The site on this Lrp/AsnC family transcriptional regulator posed a mixed chemical problem. A helix offered methionine and leucine next to acidic side chains, while a neighboring strand presented small polar residues, backbone groups and another methionine. A binder had to cover the greasy patches while finding partners for the polar groups it took out of water.

The target sequence: MANDVQELDDIDQAILEALAGNARVSLKELAQQAGLSSPSAAERLRRLEERGVIKAFTIDLDPAAVGYPLQAIVRVRPLPGQLHIVERIIQEIPEIVECDKVTGEDCFIARLVVRSMAELDGILDRVAERAETNTSMIKSSPVKRRLPPLSRKR

The starting design, a 68-residue minibinder: DDSDVVEEFRYGYFQGFRHKDGTYSFALRDSVPHLPMSEEQFERLLKALKAGDDALFDRELARFLKSQ

Structure prediction before any mutation:
Amino acid sequence: MANDVQELDDIDQAILEALAGNARVSLKELAQQAGLSSPSAAERLRRLEERGVIKAFTIDLDPAAVGYPLQAIVRVRPLPGQLHIVERIIQEIPEIVECDKVTGEDCFIARLVVRSMAELDGILDRVAERAETNTSMIKSSPVKRRLPPLSRKR
Amino acid sequence: DDSDVVEEFRYGYFQGFRHKDGTYSFALRDSVPHLPMSEEQFERLLKALKAGDDALFDRELARFLKSQ
């Protein structure tokens, strides 16, 4: 029914899985993997983008390979009345590559990539003027970013 | 427990500790739990710190974290 436009069908799932495996796949190859003609695959892909199911095509970068050997997870708890100021400070720090505002104690969870401990220290000190922080150095990342399960039948 | 610490070093937020019982640990200044480290790891970082060699400290720290 038209009211189920928010759900992925099997063809959508095949397209998304093919792209997750290789986003540089040709349209022809994508179509073959999805069991479609090339025009039909192009239309499906366009619709997935229009619906916002695919938000963007981008790259996944290894920070260490580009000079960032240290990574940290920092919990940031703004002092009373400082939430919006701290949020703005976080947005202005380019070494913060991800940040989520989470439930509970009005907390931000940020991922930092830094070239040195001195750089990490400087960032923490900027934030600590208006917030309490709790820093954990990242040891490894045993799960790489991946798609969530797309099937609803289980 | 800090009362059992017999040697420590600090490099910004990073802290290394040697304990009376012969064990070693580290912490971040803004974090509560001390986490274990080996004597060799402690001494490598401490040596870099005493030499004033920040680049060496950062490299040894990265190596240490990966070994965990």

All structures and outcomes here were computed, and none was checked at the bench.

In the starting model, the binder's loop residues Tyr13 and Arg29 met the acidic part of the target helix, while its Leu28 and Asp30 lay against the target strand. The binder's second helix brought Asp58, Leu61 and Leu65 to the region around target Met117 and Met137. Each variant was built on the best design so far, which I call the baseline.

After Tyr11 to Arg and Ser38 to Thr, the binder was predicted to hold the target far more loosely than the baseline did. Tyr11, on the binder's first strand, had rested on target Met117, whereas Ser38 sat in a loop with no lasting contact. The variant could not be placed reliably. Losing the aromatic cover on Met117 may have hurt, but the two swaps could not be separated.

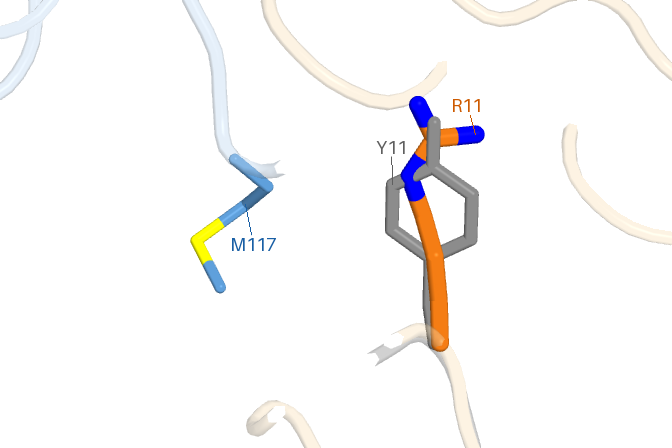
Tyr11 to Arg, overlaid on the baseline's pose near target Met117, with the old side chain in gray, the new one in orange and the target in blue. Only one of the repeated predictions is pictured each time, with dashes for its possible hydrogen bonds; a bond that most other predictions lack is treated as absent in the text.

The modeled complex suggested that Tyr13 to Leu, Leu28 to Ser and Asp30 to His greatly loosened binding. Tyr13 had hydrogen-bonded to target Asp121 and Asp125, Leu28 had covered target Thr135 and Met137, and Asp30 had hydrogen-bonded along target Thr133 to Thr135. No convincing arrangement remained, probably because the holds on helix and strand were disturbed together.

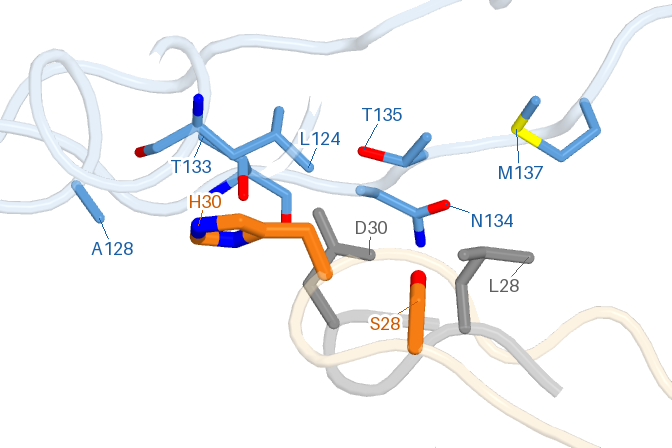
Asp30 to His and Leu28 to Ser, overlaid on the baseline's pose near target Thr133, Asn134, Thr135 and Met137.

The predicted grip of the variant with Tyr11 to Glu, Asp30 to Leu and Leu61 to Ile loosened sharply, and its position became uncertain. Leucine cannot supply the side-chain hydrogen bonds that Asp30 had made to the target strand. The other swaps both altered residues lying on target Met117, so the damage may have been shared.

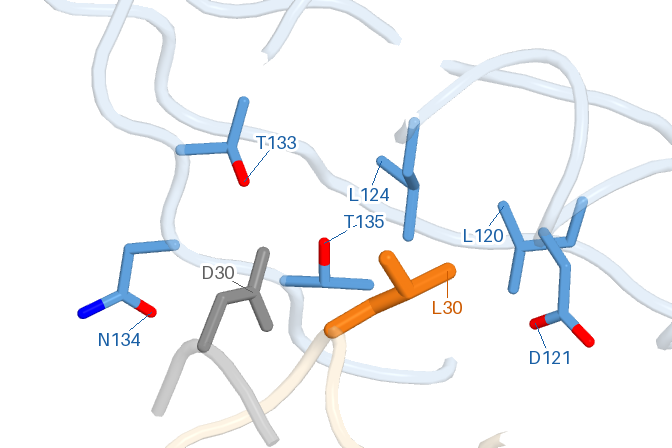
Asp30 to Leu, overlaid on the baseline's pose near target Leu124, Thr133, Asn134 and Thr135.

Should the binder carry Arg29 to Lys, Leu65 to Phe and Lys66 to Trp, its affinity was expected to fall steeply. Arg29 had formed a salt bridge with target Asp125, Leu65 had leaned on target Met137, and Lys66 had grazed target Lys139. Since lysine kept the charge at 29, I suspected the two bulky rings, though there was no dependable complex in which to check.

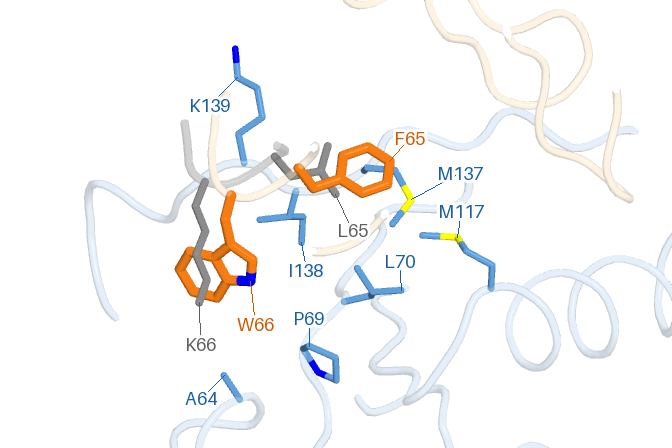
Leu65 to Phe and Lys66 to Trp, with target Pro69, Leu70, Met137 and Lys139.

There was reason to expect that Tyr11 to Arg with Leu61 to Phe made binding stronger. Leu61 had touched target Leu70 and Met117, whereas Phe61 spanned target Met117 and Met137, and methionine's polarizable sulfur generally suits an aromatic ring. Arg11 only brushed the target helix. Binder Asp58 gained packing against Met117, while Asp30 lost its bond to the backbone of target Asn134. Arg11 had also appeared in a variant predicted to be much weaker, so the new ring may have made up for the missing tyrosine, although neither swap was tried alone. Both entered the baseline.

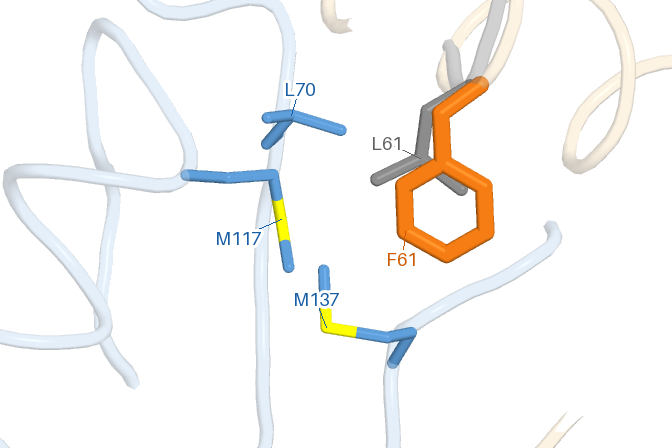
Leu61 to Phe, with target Leu70, Met117 and Met137.

After Asp58 to Gly, Ala62 to Leu and Leu65 to Asp, the computed hold was far looser, with no well-defined complex. Asp58 had hydrogen-bonded to the backbone of target Met117, at the start of the target helix, where a carboxylate is usually welcome. Glycine removed that group, and Asp65 put a charge where leucine had met target Met137. Either could have been costly.

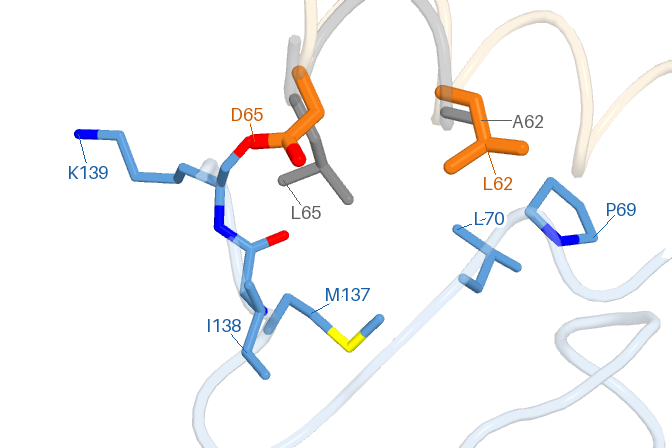
Leu65 to Asp and Ala62 to Leu, overlaid on the baseline's pose near target Pro69, Leu70 and Met137.

The model suggested that Arg11 to Ser, Ser31 to Gly and Ala62 to Val loosened binding considerably. Val62 settled against target Pro69 and Leu70, which alanine had only skimmed, and binder Phe57 reached target Met117. However, positions 11 and 31 gave up their light contacts, Tyr13 lost its hydrogen bonds to target Asp121 and Asp125, and Asp58 lost its packing against Met117. The added nonpolar contact apparently did not repay those losses.

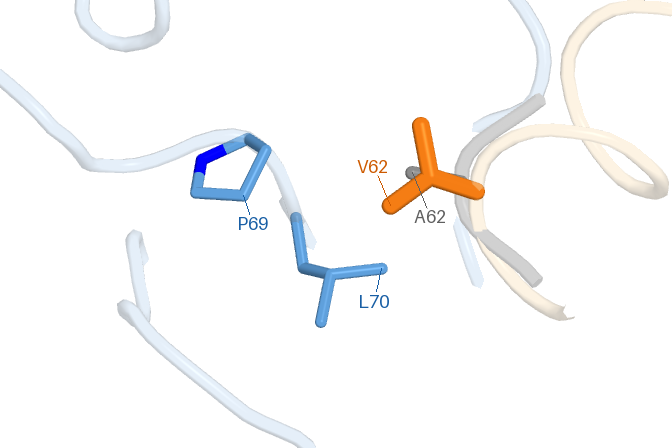
Ala62 to Val, with target Pro69 and Leu70.

With Arg11 to Phe, Asp30 to Tyr and Ser31 to Met, the predicted grip slackened greatly, and the binder found no trustworthy placement. Arg11 and Ser31 had made only glancing contacts. The likelier cause was putting a large ring in place of the compact carboxylate that had bonded to target Thr133 and Thr135.

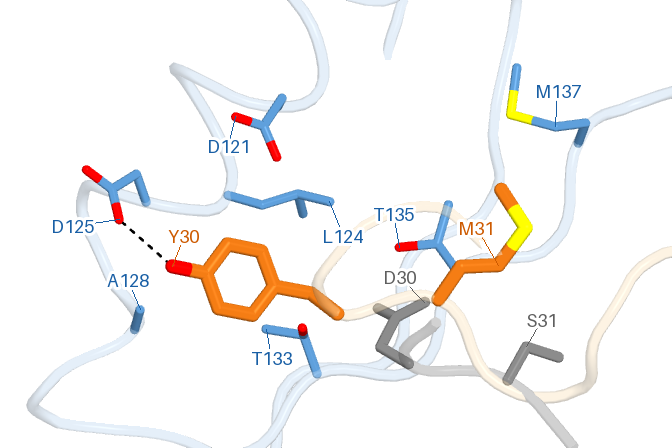
Asp30 to Tyr and Ser31 to Met, with target Leu124, Ala128, Thr133 and Thr135.

Were the binder to carry Tyr13 to Trp, Leu28 to Met and Ser31 to Asn, its affinity was predicted to rise. Trp13 kept tyrosine's contacts with target Asp121, Leu124 and Asp125 and extended to Ala128, as befits a larger ring that can still donate a hydrogen bond. Met28 covered target Thr135 and Met137 as leucine had. Where serine had hardly reached the strand, Asn31 hydrogen-bonded to target Asn134, Ser136 and the Thr135 backbone, and binder Asp30 regained its bond to the Asn134 backbone. The credit could not be divided, and all three swaps were carried forward.

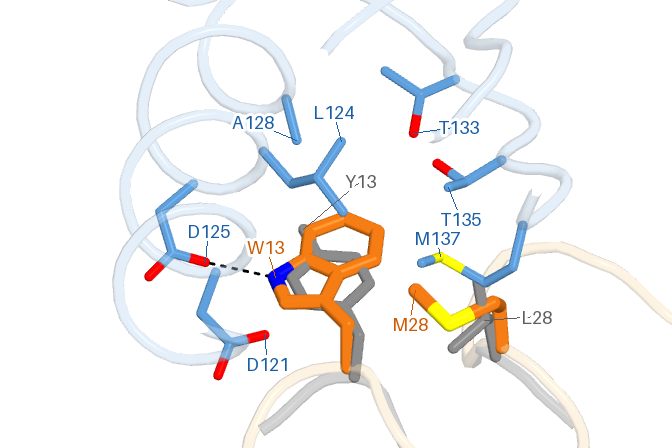
Tyr13 to Trp and Leu28 to Met, with target Asp121, Leu124, Asp125, Ala128, Thr135 and Met137.

There was reason to expect that Trp13 to His, Leu65 to Tyr and Gln68 to Asp made binding much weaker. Histidine offered less surface for target Leu124 and Ala128, and tyrosine brought a bulky polar ring to the position facing target Met137. Gln68 had lain against target Lys139, so aspartate might have formed a salt bridge, but no reliable complex emerged to support that idea.

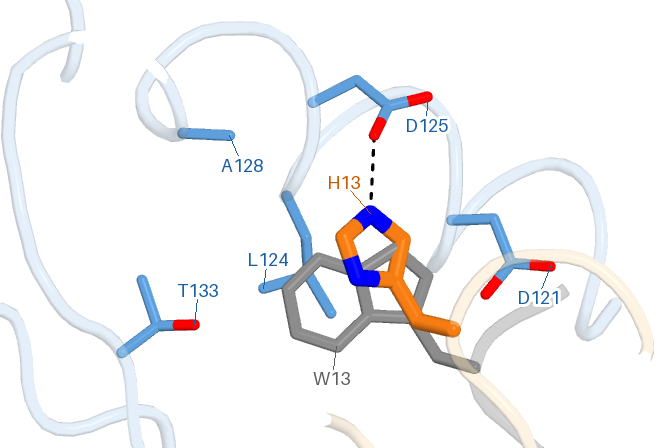
Trp13 to His, with target Asp121, Leu124, Asp125 and Ala128.

After Arg11 to Ser and Trp13 to Tyr, the modeled binder held on more loosely than the baseline. Tyrosine preserved the hydrogen bonds to the target helix but no longer reached its Ala128, and Ser11 merely grazed target Asp121. Binder Asp30 also lost its bond to the target's Asn134 backbone, and Asp58 its packing against target Met117. This fitted a benefit from tryptophan's reach, though Ser11 may have contributed.

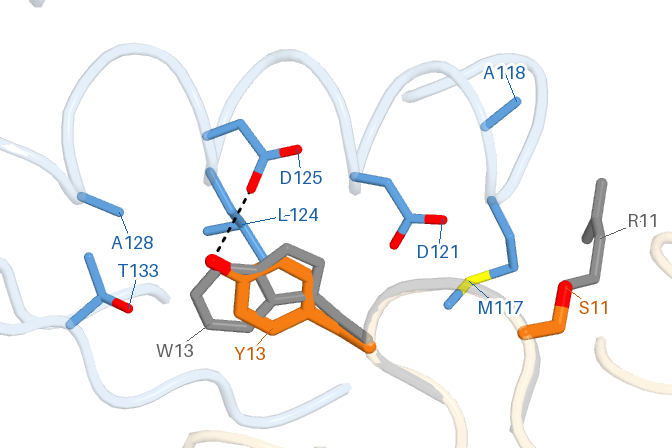
Trp13 to Tyr and Arg11 to Ser, with target Met117, Asp121, Leu124, Asp125 and Ala128.

The modeling indicated that Phe26 to Tyr with Leu65 to Phe loosened binding severely, leaving the complex unresolved. Both positions faced target Met137, Phe26 only marginally. Phe65 had now appeared in two variants computed to be much weaker, hinting that the spot suited leucine better than a ring, although the new hydroxyl on the binder's third strand could also have been at fault.

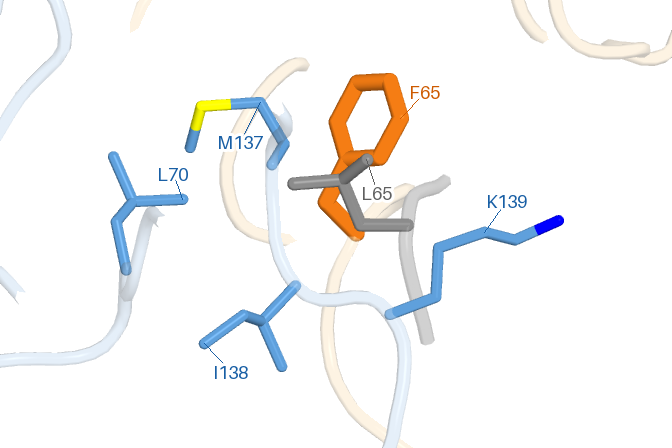
Leu65 to Phe, with target Leu70, Met137, Ile138 and Lys139.

The computed grip of the variant with Asp30 to Tyr, Leu35 to Arg and Lys66 to Gly was far weaker, and its placement doubtful. Asp30's hydrogen-bonding carboxylate was again removed. Leu35 and Lys66 had both lightly touched target Lys139, so arginine may have added charge repulsion, while glycine may have frayed the binder's second helix.

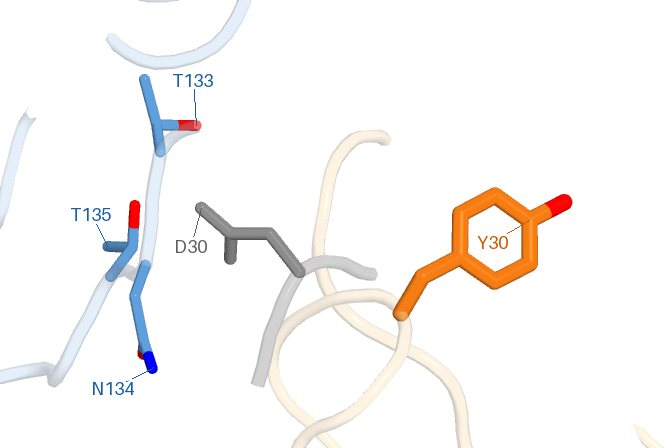
Asp30 to Tyr, with target Thr133, Asn134 and Thr135.

Should the binder carry Thr23 to Ser, Val32 to Pro and Arg44 to Lys, its affinity was expected to rise. None of these positions touched the target consistently before or after, and the only gain was binder Ala62 settling onto target Leu70. The contacts explained little, though proline might have stiffened the loop bearing Asp30 and Asn31. This variant became the baseline.

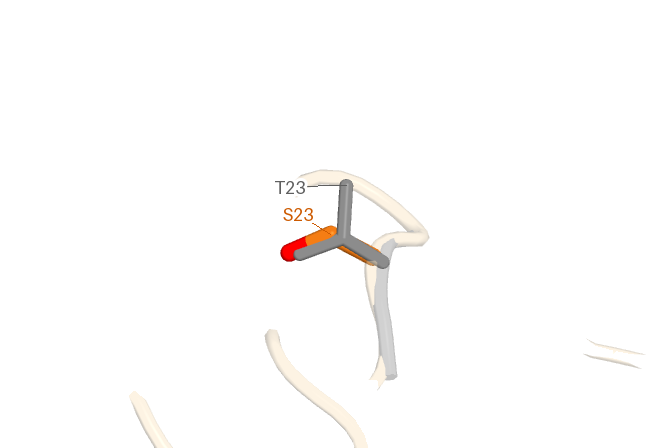
Thr23 to Ser, with no target residue near enough to draw.

There were grounds to expect that Gly12 to Asn, Asn31 to Thr and Leu65 to Trp made binding far weaker, and the variant gave no credible complex. Threonine probably lacked the reach for Asn31's bonds to target Asn134 and Ser136, and tryptophan again put a ring opposite target Met137. Gly12, which had skimmed target Asp121, may have helped its loop turn.

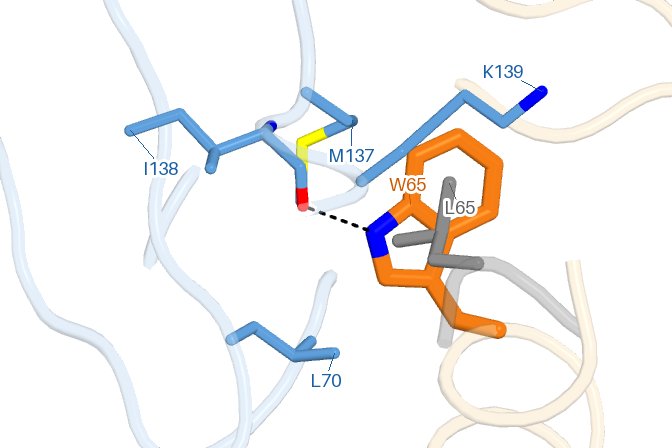
Leu65 to Trp, with target Leu70, Met137, Ile138 and Lys139.

After Leu56 to Gln and Ala62 to Glu, both on its second helix, the binder was predicted to hold the target far more loosely than the baseline did. Position 62 traded target Leu70 for Pro69, while binder Arg11 gained a salt bridge to target Asp121 and Phe57 met target Met117. These changes did not readily explain the drop. Leu56 had no persistent target contact, so glutamine may instead have disturbed the binder's own packing.

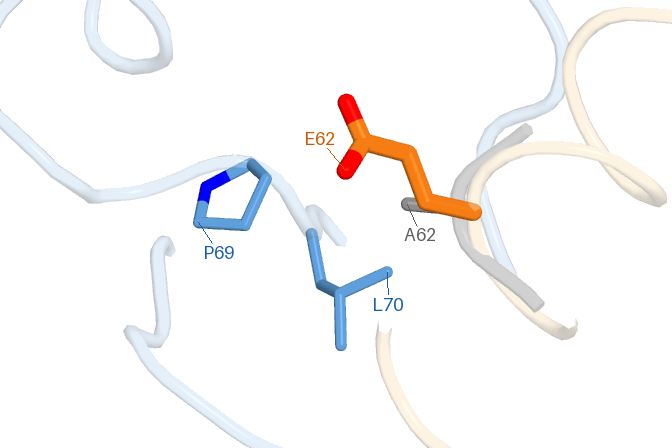
Ala62 to Glu, with target Pro69 and Leu70.

The modeled complex suggested that Arg10 to Gln, Pro33 to Ala and Ala62 to Glu tightened binding. Positions 10 and 33 made no sustained target contact, and Glu62 only brushed target Pro69 and Leu70, so the contacts did not account for the gain. Glu62 was evidently tolerable here, which cast suspicion on Gln56 in the earlier pairing. All three swaps were kept.

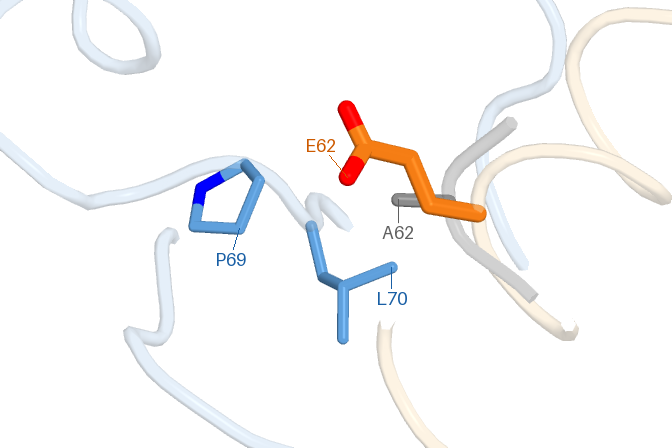
Ala62 to Glu in this variant, with target Pro69 and Leu70.

That last variant was the best design overall, predicted to bind far more strongly than the start, with a confidently modeled interface: DDSDVVEEFQRGWFQGFRHKDGSYSFAMRDNPAHLPMSEEQFEKLLKALKAGDDALFDREFERFLKSQ

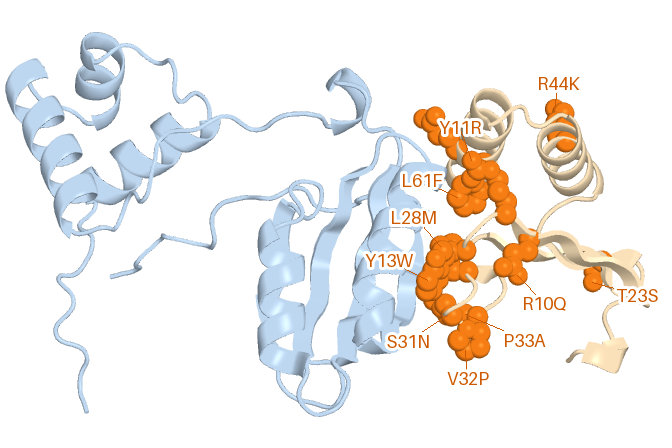
The whole final complex, with the target in pale blue, the binder in pale orange and side chains that differ from the start as orange spheres.

The predictions favored a large, hydrogen-bonding aromatic at binder position 13, with tryptophan spanning target Asp121 to Ala128. Along the target strand they favored the binder's compact polar pair Asp30 and Asn31, and at the start of the target helix, binder Asp58. Target Met117 and Met137 were best served by nonpolar cover from binder Met28, Phe61 and Leu65, with Leu35 and Gln68 resting against target Lys139. Because swaps always came in groups, the warnings were inferences: avoid replacing Asp30, shrinking position 13, putting a ring or a charge at 65, or adding nonpolar contact at the expense of the hydrogen bonds to the target helix.